User: A proline set within a helix, among mostly nonpolar neighbours, marks this site on a DUF4145 domain-containing protein from Sutterella. How does this 84-residue minibinder sit against it?

Target: MKYDEPTFEKSSFTCPHCGVKAEMYWTQARARWGVTIGPPHADFFPRETIAVAQCRDCDNLSVWIDKKMVYPTRHGIEPHDDMPEDAKALFLEAQDVLGASPRSSCALLRLSLELLVERLGGTGNNLYERIESLKLPPDLAEVFKACRLIGNQAAHPGVIQFDSSQGAELANTLSGFINLIVAFLISPQIQASRILSALKKS

Starting binder: SPIVDQLKRIFKKIYPRAEKNLKGMPDAQKKLLDLIDEFNRKADNGEKIPLELLLKIIILIFRYRKFLGPKAEEPIQQIEAFAN

Folding the sequences together gives this model.
């Protein structure tokens, strides 16, 4: 099915939660302000600026303020299909919180990366050393260098640190690096094992 | 063996792509080409192909897939077709 971009008050579009092109049930949400206090009520929001669309396929909600979807976030980076489930759970949580707290997102991505590096047999006293021990090819090593340059200005080698002003950039760079590690070091082993199993059964 | 003959044809298409496109990663290039050379030697001599040898070759092909260039995609897709 072709992607149908979510659009305010459109009767159907691709649901941002389940990915199905589904019908949407629209309702308006209003802030109840000053109803019991003071002079004539002023709407801090025009009554048509807060809306909710419920996907009729999965029942999940999207929230729209000023005709723009504010929940769920539409720009989270998708995890590689072959990402291990424990690392994937942290990765997905990081995407969910990125808009509200880039710092928390980066912390979750660091934990996801630590799980992956451990699975790959990385050794060393800190994350930097463990990643270096994997002997990544030049293209991946450059992305890791970018992560360090964005986040790590401290004197502690192998610690990815950042301030809040760089958090979103770091989170996106870390997310890309994690996906590249899965694509380069994990997915090929999974794919090759599937092929070999099929060849044994032939 | 029909499967061995098919894999030999596939690896023959991939071999020059690895020679050309993995020059910037000489350790990876050498490992992949040496393993394919060993596969070809065993296939030509009628020797049993160890499953570990075949697994190592296929892992490296998928690992370096995006570096092997567009001419390697057709033979890689032939490898993928074995799982379908």
């Amino acid at each position: 099915m072709k992607y149908d971009e979510p659009t305010f008050e459109k009767s159907s579009f691709t649901c941002p939660h389940c990915g199905v092109k589904a019908e949407m049930y629209w309702t308006q949400a209003r802030a109840r302000w000053g109803v019991t206090i003071g002079p004539p009520h002023a709407d801090f929001f025009p009554r048509e600026t807060i809306a909710v669309a419920q996907c009729r396929d999965c029942d999940n909600l999207s929230v729209w303020i000023d005709k723009k979807m504010v929940y769920p976030t539409r720009h989270g980076i998708e995890p590689h299909d072959d990402m291990p489930e424990d690392a994937k759970a942290l990765f997905l949580e990081a995407q969910d919180v990125l808009g509200a707290s880039p710092r928390s997102s980066c912390a979750l991505l660091r934990l996801s990366l630590e799980l992956l590096v451990e699975r790959l047999g990385g050794t060393g006293n800190n994350l930097y050393e463990r990643i270096e021990s994997l002997k990544l090819p030049p293209d991946l090593a450059e992305v890791f260098k970018a992560c360090r340059l964005i986040g790590n200005q401290a004197a502690h080698p192998g610690v990815i640190q950042f301030d809040s002003s760089q958090g979103a950039e770091l989170a996106n760079t870390l997310s890309g690096f994690i996906n590249l590690i899965v694509a380069f070091l994990i997915s090929p082993q999974i794919q090759a094992s599937r092929i070999l199993s099929a060849l044994k059964k032939s | 063996s029909p499967i061995v003959d098919q894999l030999k044809r596939i690896f023959k298409k991939i071999y020059p792509r690895a020679e050309k496109n993995l020059k910037g990663m000489p350790d990876a290039q050498k490992k992949l080409l040496d393993l394919i050379d060993e596969f070809n030697r065993k296939a030509d001599n009628g020797e049993k192909i160890p499953l570990e040898l075949l697994l190592k070759i296929i892992i490296l092909i998928f690992r370096y897939r995006k570096f092997l260039g567009p001419k390697a995609e057709e033979p890689i897709q032939q490898i993928e077709a074995f799982a379908n």

Reply: Every structure and binding outcome here is computed, not measured. The binder's third helix lays L51, L54, L55, I58, I59 and F62 along the target from that proline, P188, to K200. Binder R63 and F67 meet the region around target F184, while the fourth helix covers target I195 and L199.

User: True or false: F62→V would boost the binder's affinity.

Reply: False; predicted affinity falls sharply. Binder F62 rests against target P188, Q191, A192 and I195, and the valine mutant cannot be placed reliably. Valine is probably too short to cover that patch, so F62 stays.

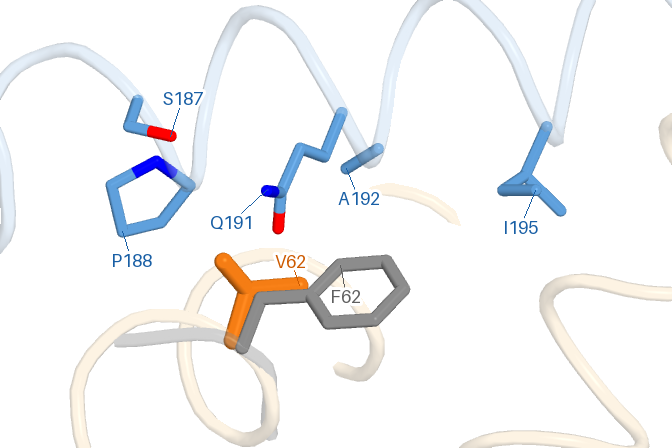
F62→V overlaid on the earlier pose, with the old side chain gray, the new one orange, and target residues including P188, Q191, A192 and I195 blue. Each close-up shows one of several predicted models, with close polar atoms joined by dashes; the description keeps to bonds found in a majority of the models.

User: Does A83→V improve recognition of the target?

Reply: No, predicted recognition is much worse. Binder A83, in the fourth helix, touches target I195, and valine leaves no dependable binding arrangement. There may be little room beyond alanine's methyl group.

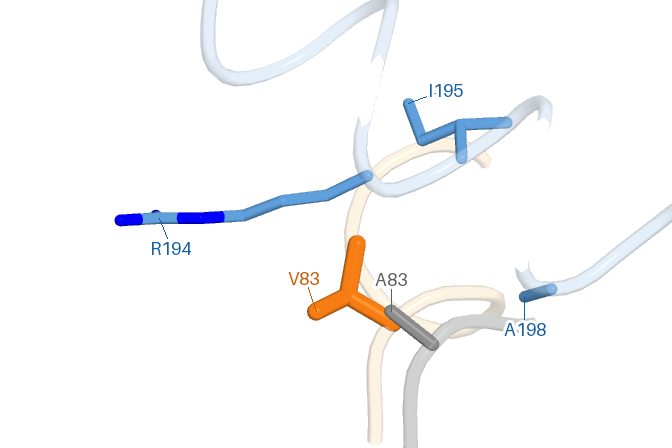
A83→V beside target R194, I195 and A198.

User: Does I59→L leave affinity intact?

Reply: No, computed affinity drops steeply. Binder I59 lies against target Q189 and A192, whereas the mutant has no convincing placement. Leucine matches isoleucine in size and greasiness, so its different branching may be the problem.

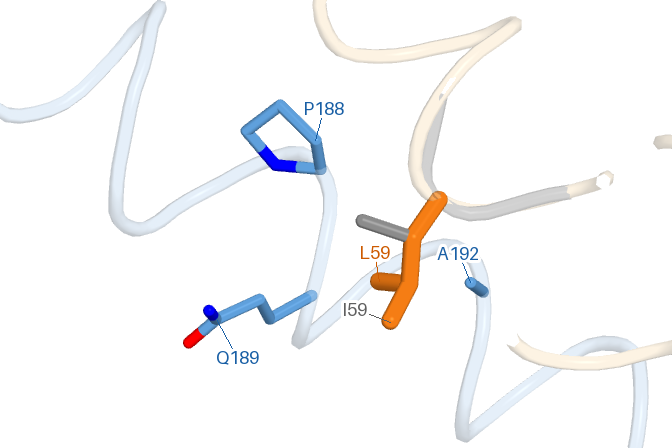
I59→L overlaid on the earlier pose, with target P188, Q189 and A192.

User: Is binding better or worse with E80→D?

Reply: Far worse, by prediction. Binder E80, in the fourth helix, only grazes target I195, yet shortening it to aspartate leaves the complex uncertain. That faint contact does not explain the loss.

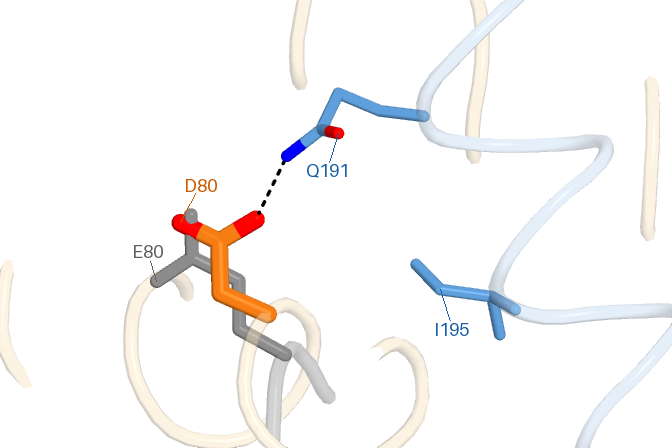
E80→D near target Q191 and I195.

User: True or false: I59→T would raise affinity.

Reply: True, predicted affinity rises, making this the best design so far. Threonine keeps the contact with target Q189 and trades A192 for P188. Binder L55 also gains target S193, and binder F82 gains target I195. A smaller side chain that still branches near the backbone may let the helices settle together.

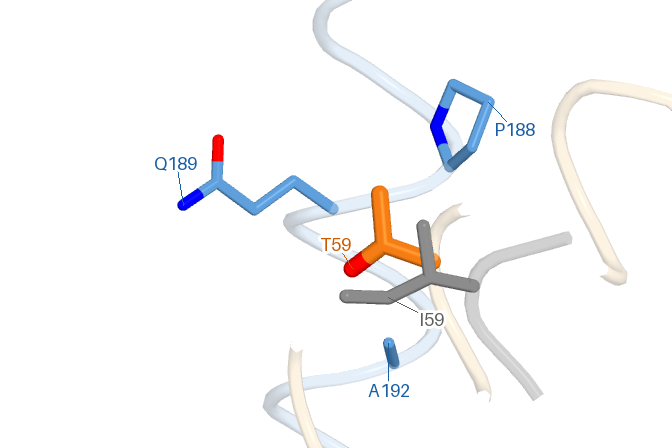
I59→T with target P188, Q189 and A192.

User: With T59 carried forward, does F62→W improve recognition?

Reply: No, modelled recognition worsens greatly. Phenylalanine's fit against target P188, Q191, A192 and I195 gives way to an unresolved complex. Tryptophan's double ring is probably too bulky there.

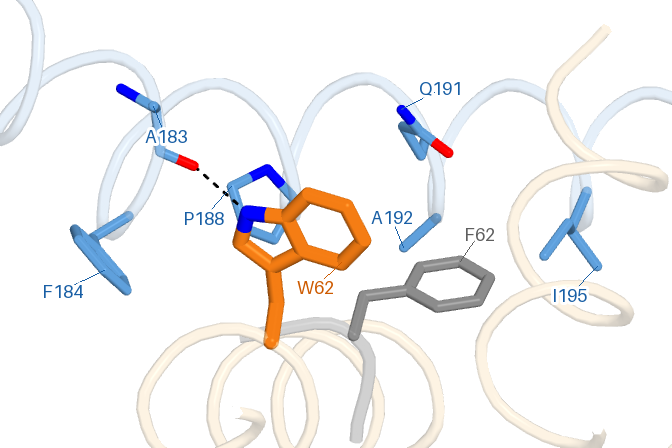
F62→W among target F184, P188, Q191, A192 and I195.

User: Does I58→F leave affinity unchanged?

Reply: No, predicted affinity increases, and F58 joins T59 in the best design so far. Isoleucine reaches only target A192, while phenylalanine extends to I195, L196 and L199 as well. The ring appears to cover nonpolar surface beyond isoleucine's reach.

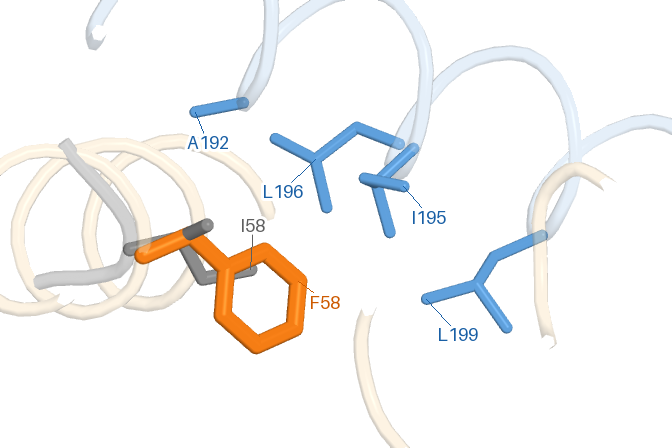
I58→F facing target A192, I195, L196 and L199.

User: Tell me whether F62→L binds better or worse than the best design so far.

Reply: Neither; predicted binding is about equal, and F62 stays. Leucine retains target P188, Q191 and A192 but gives up I195. Target L196 loses binder L55 and F58 and gains binder L51. Leucine seems long enough to cover the main patch without crowding it.

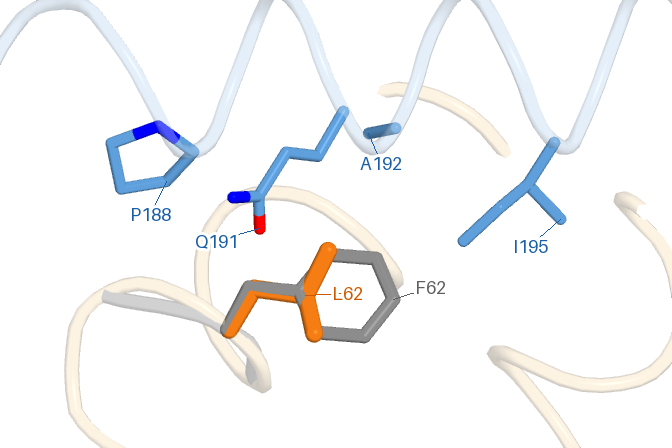
F62→L beside target P188, Q191, A192 and I195.

User: True or false: F82→W would strengthen binding.

Reply: False; computed affinity stays roughly level, so F82 remains. From the binder's fourth helix, either ring lies against target I195 and L199. The extra bulk apparently fits but finds no new partner.

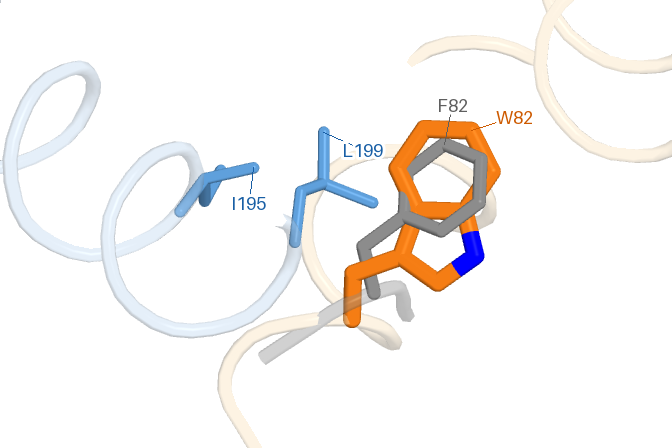
F82→W with target I195 and L199.

User: Does R63→I give better recognition?

Reply: No, predicted recognition is far poorer. Binder R63 hydrogen-bonds to the backbone of target F184 and L185 and leans on both, as well as P188. The mutant has no trustworthy placement, plausibly because isoleucine's side chain is short and cannot donate hydrogen bonds.

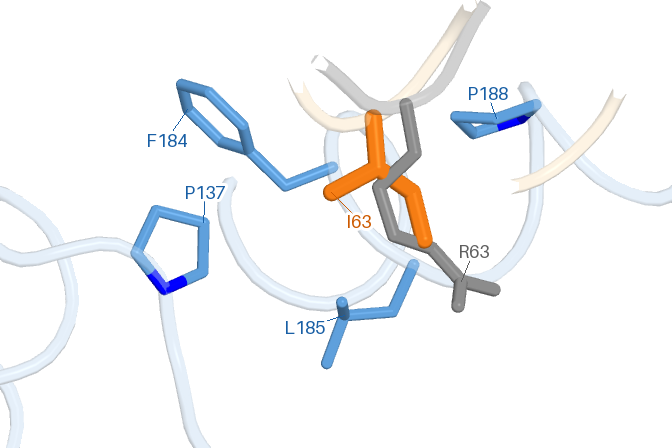
R63→I near target P137, F184, L185 and P188.

User: Is affinity preserved with F58→Y?

Reply: No, it is expected to drop heavily. Binder F58 covers target A192, I195, L196 and L199, and tyrosine yields no reliable complex. Its hydroxyl would probably sit among nonpolar side chains without a hydrogen-bonding partner.

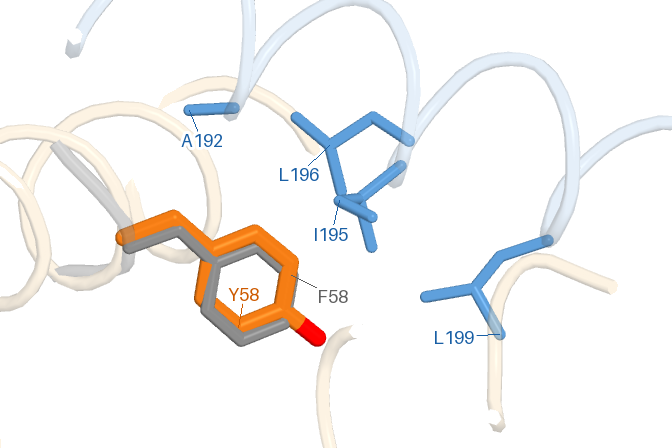
F58→Y overlaid on the earlier pose, with target A192, I195, L196 and L199.

User: Does R63→E bind better or worse than the best design so far?

Reply: Much worse, in the predictions. Glutamate keeps only the contact with target P188, losing the hydrogen bonds to F184 and L185, and binder Y64 also parts from target F184. Backbone carbonyl oxygens need a donor, which arginine supplies and glutamate does not. That could account for the isoleucine result too.

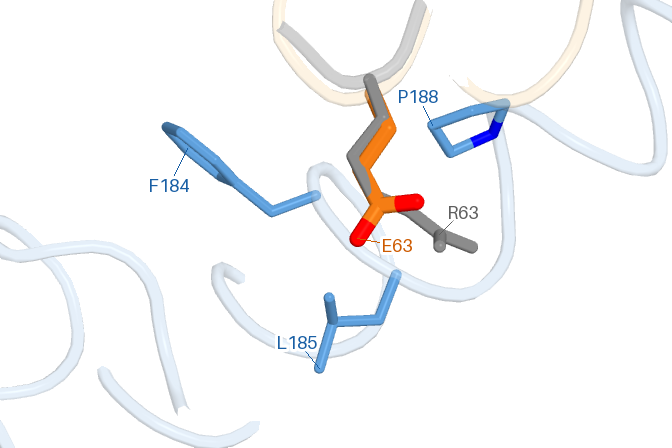
R63→E beside target F184, L185 and P188.

User: True or false: T59→W would increase affinity.

Reply: False; modelled affinity goes far down. Binder T59 nestles against target P188 and Q189, and with tryptophan the binder's position becomes uncertain. The helices probably approach too closely here to admit a large ring.

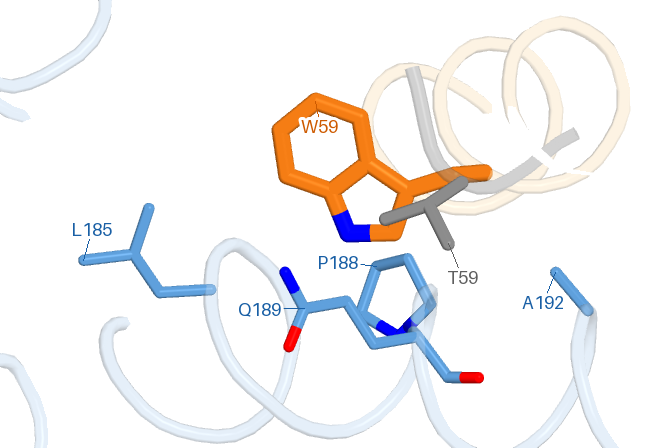
T59→W with target L185, P188, Q189 and A192.

User: Does F62→V improve recognition now that the binder carries F58 and T59?

Reply: No, predicted recognition again worsens severely. No credible arrangement replaces phenylalanine's contacts with target P188, Q191, A192 and I195. The neighbouring gains do not seem to compensate for so short a side chain.

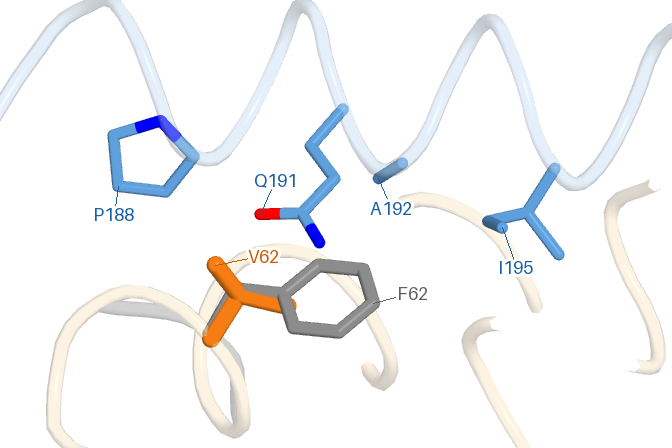
F62→V overlaid on the earlier pose, beside target P188, Q191, A192 and I195.

User: Does A83→F leave affinity intact?

Reply: No, computed affinity falls a long way. Binder A83 now only brushes target I195 and A198, and the mutant cannot be positioned with confidence. Together with the valine result, this suggests that alanine matters for its small size.

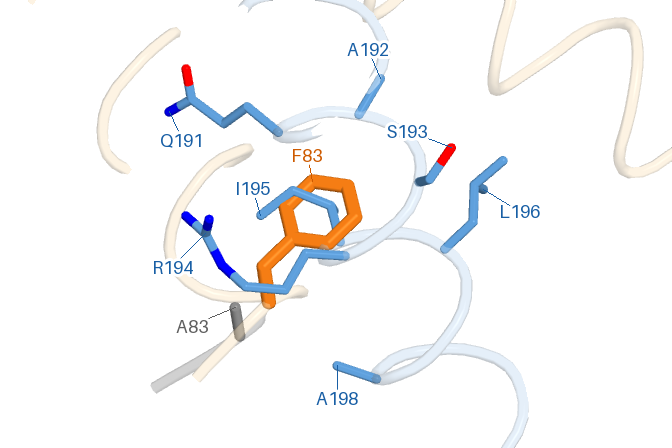
A83→F overlaid on the earlier pose, near target R194, I195 and A198.

User: Tell me whether F67→Y binds better or worse than the best design so far.

Reply: Better, by prediction, and the mutation is kept. In the binder's third helix, F67 now touches target P137. Tyrosine keeps that contact, reaches target D139 and hydrogen-bonds to it, although binder I79 loses target I195. Unlike at position 58, the hydroxyl has a polar partner, which likely explains the gain.

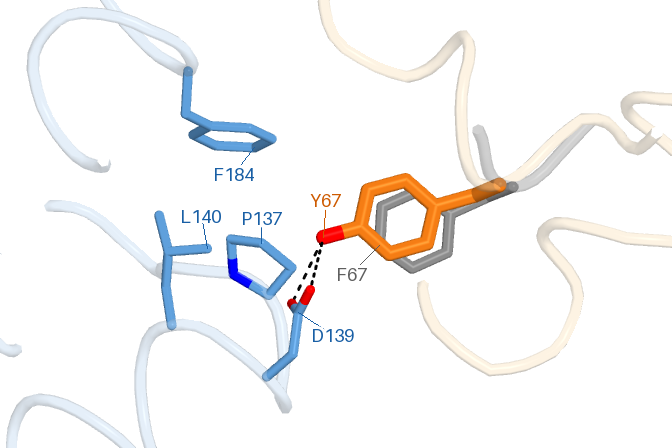
F67→Y among target P137, D139, L140 and F184.

User: Which design comes out best overall?

Reply: The I58→F/I59→T/F67→Y mutant is predicted to bind far better than the start, with a confidently modelled interface.

Its sequence is: SPIVDQLKRIFKKIYPRAEKNLKGMPDAQKKLLDLIDEFNRKADNGEKIPLELLLKIFTLIFRYRKYLGPKAEEPIQQIEAFAN

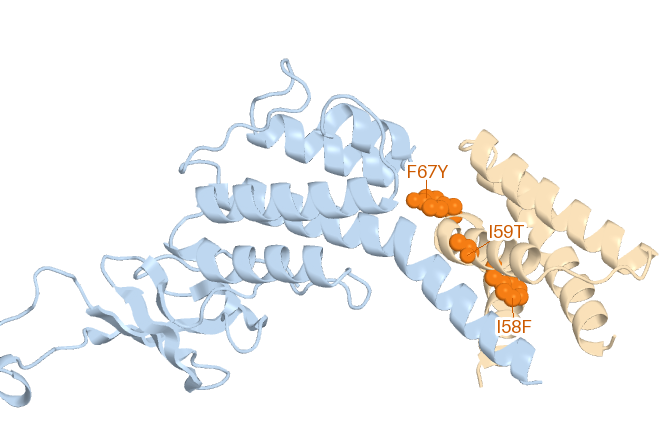
The whole final complex, with the target pale blue, the binder pale orange, and the side chains of I58→F/I59→T/F67→Y as orange spheres.

User: What does this target want from a binder?

Reply: The predictions favor a helix with well-fitted nonpolar side chains along target P188 to L199. On the binder, that means phenylalanine at 58, phenylalanine or leucine at 62, and compact threonine at 59 beside the target's proline. The adjoining helix contributes phenylalanine or tryptophan at 82 and small alanine at 83.

Around that core, they favor binder R63 for the backbone of target F184 and L185, and binder Y67 for target D139. Binder E80 hydrogen-bonds to target Q191 in the final model, a reach aspartate may lack. That model also has salt bridges from binder D27 to target K135 and from binder K66 to target D139, though no mutant tests them.

The predictions disfavor valine or tryptophan at binder position 62, leucine or tryptophan at 59, added bulk at 83, a hydroxyl on the ring at 58, a shorter acid at 80, and side chains at 63 that cannot donate hydrogen bonds.